Side-chain swaps in a minibinder against 3-keto-5-aminohexanoate cleavage enzyme

Our target was a bacterial 3-keto-5-aminohexanoate cleavage enzyme, represented by this sequence: MSKLVITAAVTGSVHTPSLSPYLPVTPAEIAADAVKAVRAGAALVHVHARDPQTGKPSADPKLYEEIVRRISAETDAPICITTGGSKEMTVAERARSVMLLKPELASLNTGSMNFALHPLAAKIKEPKFDWEIPFLEATEDWIFPNTFKTLREFATFMAEARTKPELEVYDAGMLGNIQFLIGTGVLTPPVHVQFVLGILGGMPATVGNLVFLYESACRMLGEKTFTWSLSAAGRAQLPMMATAMGMGGNVRVGLEDNLYLAPKQLAKSSAEQVERVVAIAQALSIPVATPAEARQILGLKGADAVGWTTAAAPTA

The site was a mostly helical surface, largely nonpolar but with a few charged side chains. Against it we had a 68-residue minibinder, which began as follows: SDALIRDLINIANALIAEARQTKDKSTKRVNKMVIKLAADTVKALNTSGKFNKEYADLKPDADEVYAT

Co-folded model of the target and the binder:
Amino acid sequence: MSKLVITAAVTGSVHTPSLSPYLPVTPAEIAADAVKAVRAGAALVHVHARDPQTGKPSADPKLYEEIVRRISAETDAPICITTGGSKEMTVAERARSVMLLKPELASLNTGSMNFALHPLAAKIKEPKFDWEIPFLEATEDWIFPNTFKTLREFATFMAEARTKPELEVYDAGMLGNIQFLIGTGVLTPPVHVQFVLGILGGMPATVGNLVFLYESACRMLGEKTFTWSLSAAGRAQLPMMATAMGMGGNVRVGLEDNLYLAPKQLAKSSAEQVERVVAIAQALSIPVATPAEARQILGLKGADAVGWTTAAAPTA
Amino acid sequence: SDALIRDLINIANALIAEARQTKDKSTKRVNKMVIKLAADTVKALNTSGKFNKEYADLKPDADEVYAT
Repeated sequence: MSKLVITAAVTGSVHTPSLSPYLPVTPAEIAADAVKAVRAGAALVHVHARDPQTGKPSADPKLYEEIVRRISAETDAPICITTGGSKEMTVAERARSVMLLKPELASLNTGSMNFALHPLAAKIKEPKFDWEIPFLEATEDWIFPNTFKTLREFATFMAEARTKPELEVYDAGMLGNIQFLIGTGVLTPPVHVQFVLGILGGMPATVGNLVFLYESACRMLGEKTFTWSLSAAGRAQLPMMATAMGMGGNVRVGLEDNLYLAPKQLAKSSAEQVERVVAIAQALSIPVATPAEARQILGLKGADAVGWTTAAAPTA
Repeated sequence: SDALIRDLINIANALIAEARQTKDKSTKRVNKMVIKLAADTVKALNTSGKFNKEYADLKPDADEVYAT
């Protein structure tokens, strides 16, 4: 029986500082939240960078380098760098930090979609920063672009860097894109599939949708050709995590996907969500993977093979 | 802990609500499996009896789902 790999998605590019005072912004805050999540039981972390002054999502490689160096100084956990970014970033800007830093993992969004955040703007009465409301509202008229050309180019530079793609699947058609890329040799099985449910523009976070995606992946990719994890946005997160665990899948939690522990109760860190998932997994007799075990399960190159200087902090 | 038992109760109730509305056999089988895991765990952890009312509310709903 495979052990549960818990991914902590620390800050993302969805939520804005006015939505929670606990959302990590600076490289130091993002790294500290990631390290706490690993100490709480996360086997790997998923990071975005933000402008340290405003909290606005940023593609700046210097911010990513500081984040990964700070994390690597404290823990051996594999780091997944986003290639998702935000509406204001070009495809080239989204790729830069992964190309330069060559992490053990990087996200790869496997199709173009509506990705809408504009309803969140109504939750901000007095924005801490002027960019927040326009940023959220602009997503109503935005197509998150992940064309086949982008997918091929991203998969190619990740293969060259030996960076494992975290293949994010928001909708069933994206499994067809993965199948095509495997068939043309651009992706090599086994692949790692990150199902993402509950995003406006994708599929709602329901057990039926998860089961449909999983069974579709089995038919289209083959049962032994992929590992998988689930991220679920919003209020459905905890029931969906328990469902993924019961199905033998892995899970992702953290402030990127959900700001709350419970109705009207903000999570103070990604680690609080990880602690909750660890407690549930233990109560259900599901063993939790360490960073070293996650490397084996996901086939990762190791901390010594990353592209930042002194990037592989030795495990203590 | 109390928070863990509350989480498991909330998980089971959310999945029961979904299971009542699904006709897909694969989905219902997964719902039943996870509901049972959560409900049995609540019963096992509720040694103090503090959650007797919540479990008493949960169990008939879970049993109804198991019967479908």

Nothing was measured at the bench; all the structures and binding effects here were computed.

Two binder helices made the starting interface. On the first, Leu4, Ile11, Ala14 and Leu15 supplied nonpolar contacts, while Asp7 and Glu18 made polar ones. The second ran across the site from the target's Glu215 to its Ala283. Each mutant was built from, and compared with, the best design up to that point, which I'll call the parent sequence.

We began with K23D, in a binder loop, and the complex was predicted to hold far less tightly than with the parent sequence. The swap reversed a charge, but neither lysine nor aspartate kept a steady contact with the target. Elsewhere, the binder's Leu15 lost the target's Pro239, though the contacts did not explain why. The swap was dropped.

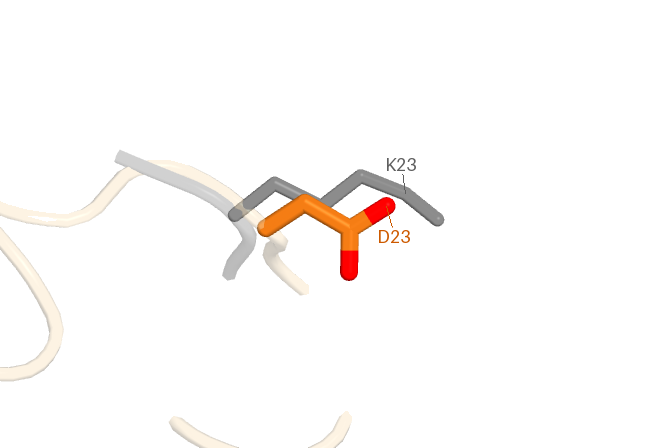
K23D, with the old side chain in gray and the new in orange; target residues, blue in these close-ups, are too distant to appear here. Here and below, any dashes link polar atoms that lie close in one sampled model; a bond that most other predictions lack is treated as absent in the text.

The binder bearing Y66F, in the third helix, underperformed the parent sequence in the prediction. Only a hydroxyl was removed, and neither ring had a lasting contact with the target, so the interface offered no explanation. Tyr66 stayed.

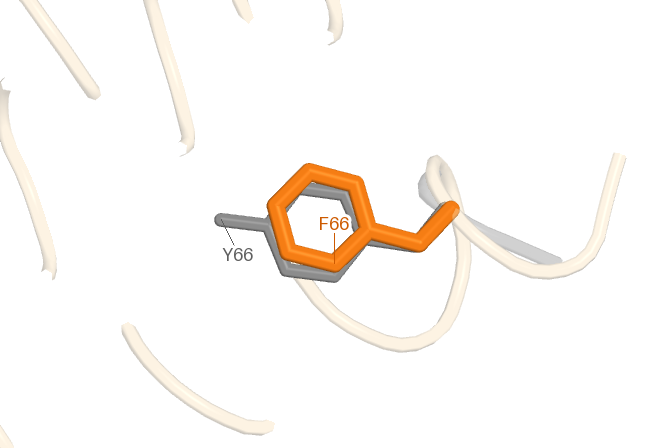
Y66F, with no target residue near enough to draw.

The mutant pairing L15F in the first helix with M33K in the second was predicted to bind far less tightly. In the parent sequence, Leu15 lay against the target's Pro239, and Met33 against its Gly246. The mutant could not be placed reliably, so there were no new contacts to read. A bulky ring or a new charge might have disturbed the fit, but this pair could not tell us which. Both were discarded.

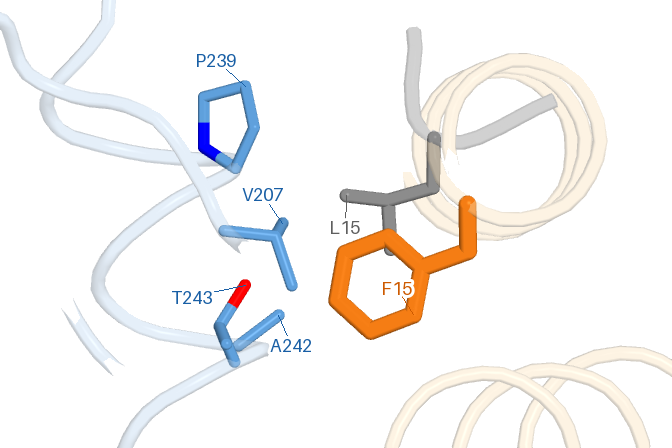
L15F, shown with the target's Val207, Pro239, Ala242 and Thr243.

Together, R20M in the first helix and A38V in the second boosted predicted affinity. Binder position 20 had no steady partner on the target before or after, and position 38 only grazed the target's Leu284 as either alanine or valine. Elsewhere, the binder's Thr41 gained contact with Leu284, while its Asp7 and Val30 lost the target's Leu238 and Val207, respectively. Perhaps the helices settled differently, but neither swap could take the credit alone. Both entered the parent sequence.

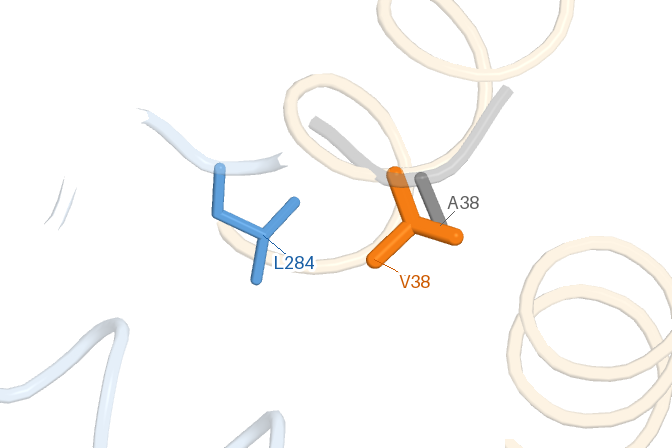
A38V, shown with the target's Leu284.

With N31L, in the second helix, the modelled complex held more tightly than with the updated parent sequence. Both asparagine and leucine rested against the target's Val207. A valine side chain offers an amide no hydrogen bond, so leucine probably made a better partner, covering nonpolar surface without taking a polar group out of water. This swap was carried forward too.

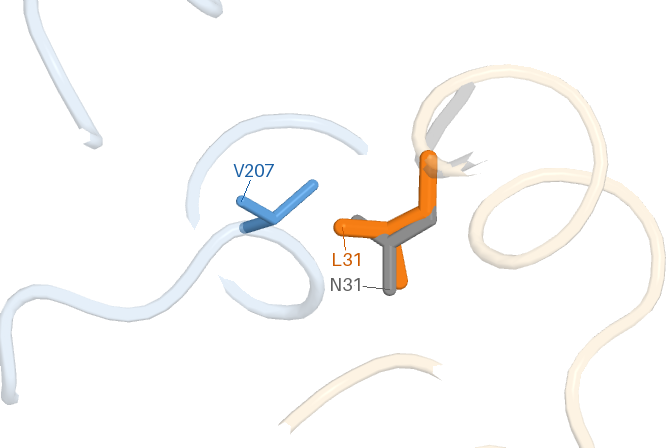
N31L, shown with the target's Val207.

The binder carrying I11V and L31V fell short of the parent sequence in predicted binding. Ile11 had touched the target's Leu238, Pro239 and Ala242; the shorter valine missed Ala242, and Val31 only brushed the target's Val207. The binder's Glu18 also lost its hydrogen bonds to the target backbone. New contacts, including a salt bridge from binder Arg29 to target Glu215, apparently did not compensate. Lost reach at either position was a plausible cause, and neither swap was kept.

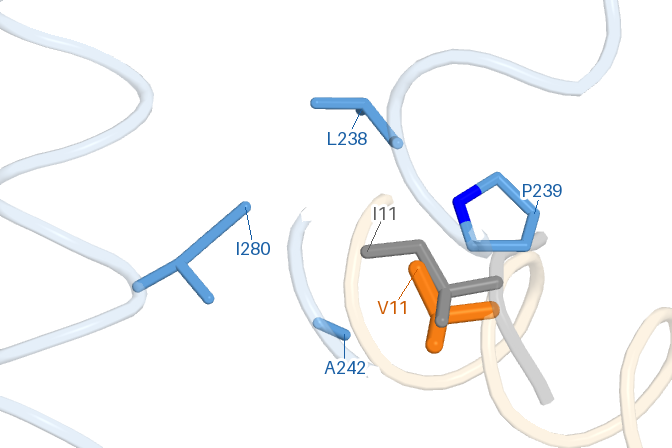
I11V, shown with the target's Leu238, Pro239, Ala242 and Ile280.

The mutant combining E18I and V30L was expected to bind far more weakly than the parent sequence. The binder's Glu18 had hydrogen-bonded to the target backbone at Val207 and Gly208, and its Val30 had sat against the target's Val211 and Met247. No trustworthy arrangement emerged for the mutant. An isoleucine side chain cannot make those bonds, and leucine needs more room than valine, so either might have hurt. Both were set aside.

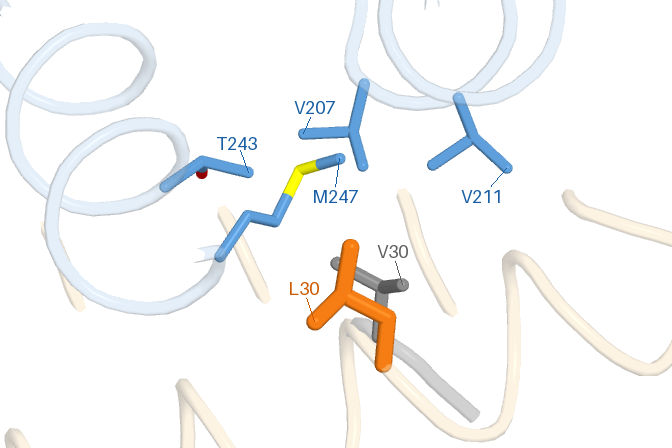
V30L, with the mutant overlaid on the parent's pose, beside the target's Val207, Val211, Thr243 and Met247.

The loop swap K23D, made this time in the current parent sequence, left predicted affinity about the same. Again, neither side chain settled against the target. The swap was not adopted, but its contrast with the earlier large loss suggested that an edit's effect can depend on the sequence around it.

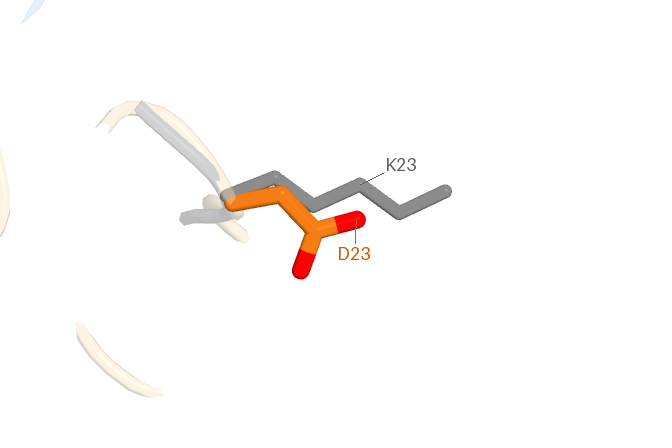
K23D, with no target residue within drawing range.

The complex with L4F and D7N, both in the binder's first helix, was computed to be far weaker. Phenylalanine kept leucine's target partners, Ala279, Ile280 and Ala283, but neutral asparagine gave up the salt bridge to the target's Arg276 and scarcely reached it. The binder's Ile11, Glu18 and Thr41 also lost some packing. The missing charge, the larger ring or both could have been responsible, and the parent sequence stood.

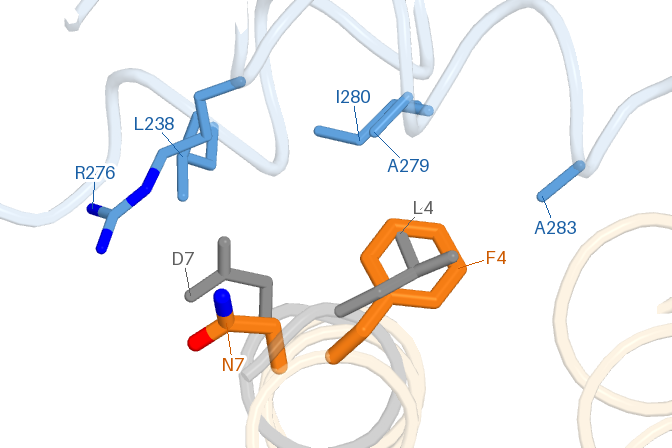
L4F and D7N, shown with the target's Leu238, Arg276, Ala279, Ile280 and Ala283.

The binder bearing N52D, in the third helix, was predicted to perform like the parent sequence. Neither residue engaged the target steadily, which may be why the added charge mattered little. Asn52 remained.

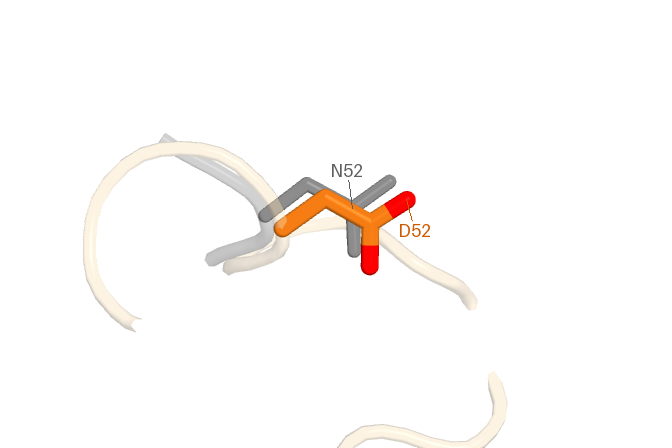
N52D, with no target residue close enough to show.

The mutant with V30L alone was modelled as binding far less tightly. Valine had touched both Val211 and Met247 on the target, whereas leucine kept only Met247. The binder's Glu18, Thr27 and Met33 also lost the target's Thr206, Gly208 and Gly246, respectively. I read this as a snug spot where a longer side chain pushed its neighbours away. The swap was rejected, and it could have sufficed to explain the earlier loss with E18I, whose own effect remained unknown.

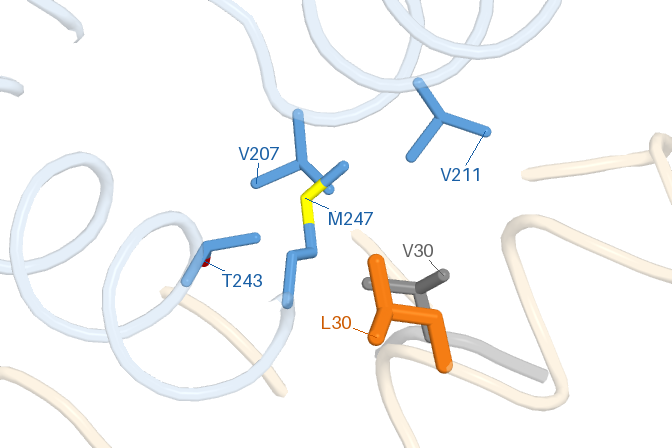
V30L, shown with the target's Val207, Val211, Thr243 and Met247.

The T41I swap, in the second helix, compromised predicted affinity. Threonine and isoleucine both lay against the target's Ala283 and Leu284, so the contacts did not reveal the cause. Unlike at position 31, a more hydrophobic side chain was no help, and Thr41 stayed.

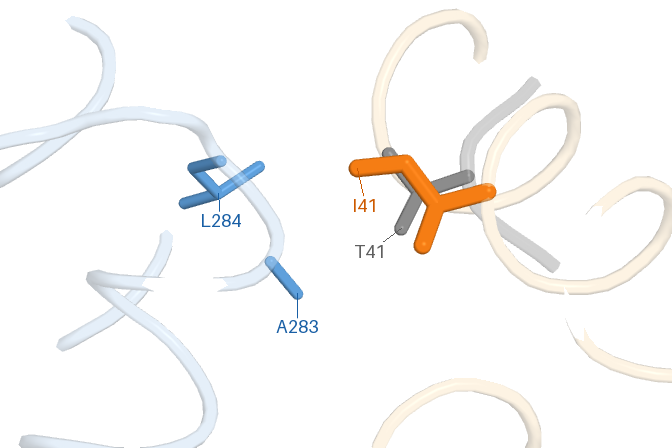
T41I, shown with the target's Ala283 and Leu284.

With L45V, a turn further along that helix, the complex was predicted to hold about as tightly as before. Leucine had only skimmed the target's Ala283, and valine had no steady contact, so there was probably little to lose. The parent sequence was unchanged.

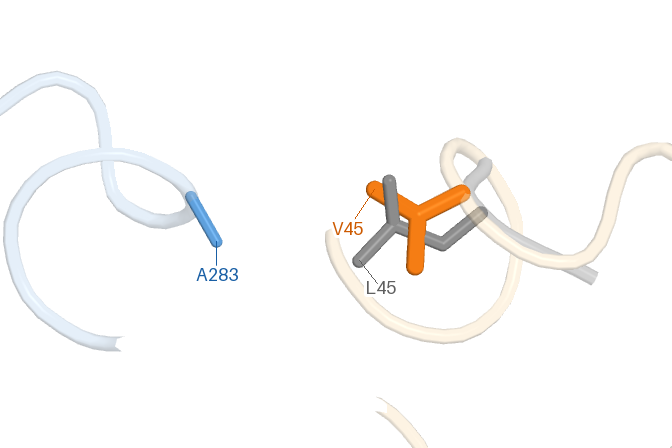
L45V, shown with the target's Ala283.

The binder carrying L37F, also in the second helix, roughly matched the parent sequence in computed binding. Both side chains leaned on the target's Leu284. There seemed to be room for a ring but no reward for it, and Leu37 was retained.

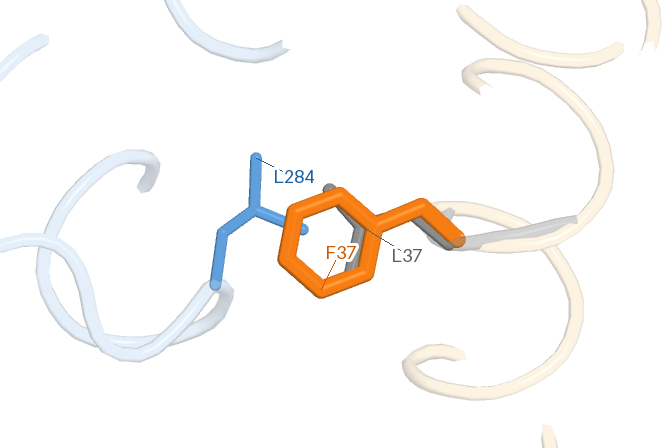
L37F, shown with the target's Leu284.

The mutant with M33K alone was expected to bind about as tightly as the parent sequence. Methionine's packing against the target's Gly246 gave way to a hydrogen bond from lysine to that residue's backbone, apparently an even trade, and the swap was not kept. This pointed toward L15F as the trouble in the earlier pair, though only tentatively, because the parent sequence had since changed.

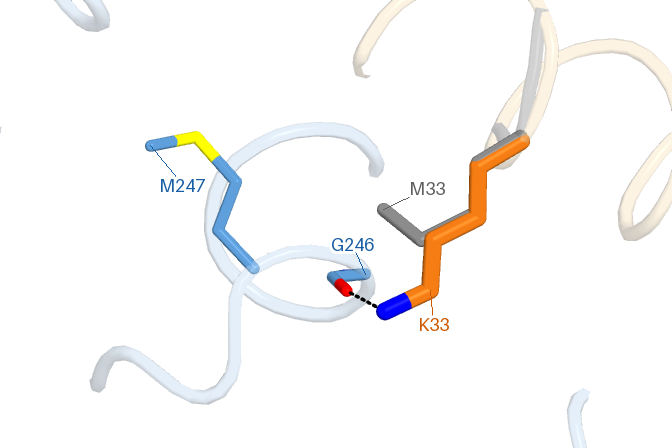
M33K, shown with the target's Gly246 and Met247.

So the best design carried R20M, N31L and A38V. It was predicted to bind far better than the starting design, with a confidently modelled interface, and this was its sequence: SDALIRDLINIANALIAEAMQTKDKSTKRVLKMVIKLVADTVKALNTSGKFNKEYADLKPDADEVYAT

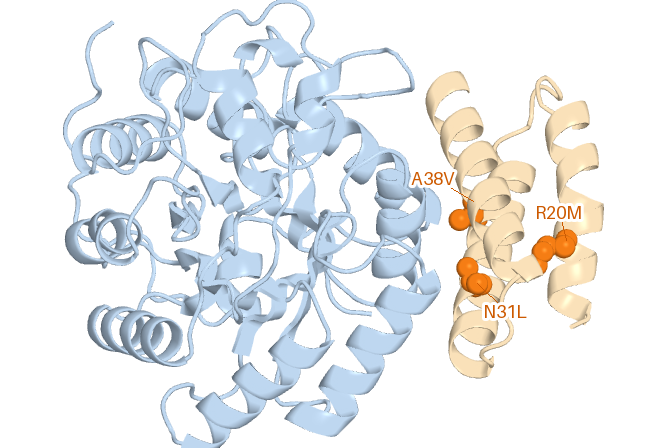
The whole final complex, with the target in pale blue, the binder in pale orange and the side chains changed by R20M, N31L and A38V as orange spheres.

What, then, did this target want from a binder? On the first helix, the predictions favored aliphatic side chains: Leu4 against the target's Ala279, Ile280 and Ala283, and Ile11, Ala14 and Leu15 around its Pro239. They also favored keeping Asp7 for the target's Arg276 and Glu18 for its backbone at Val207 and Gly208, although none of these positions was changed alone.

On the second helix, the clearest predicted preferences were a compact valine at 30, facing the target's Val211 and Met247, a nonpolar leucine at 31 against its Val207, and threonine over isoleucine at 41. Positions 33, 37 and 45 tolerated the alternatives tried, while Val38 was supported only together with Met20. The predictions argued against enlarging position 30, against shortening 11 and 31 together, against combining a ring at 4 with a neutral residue at 7, and against assuming that residues outside the interface were free to change.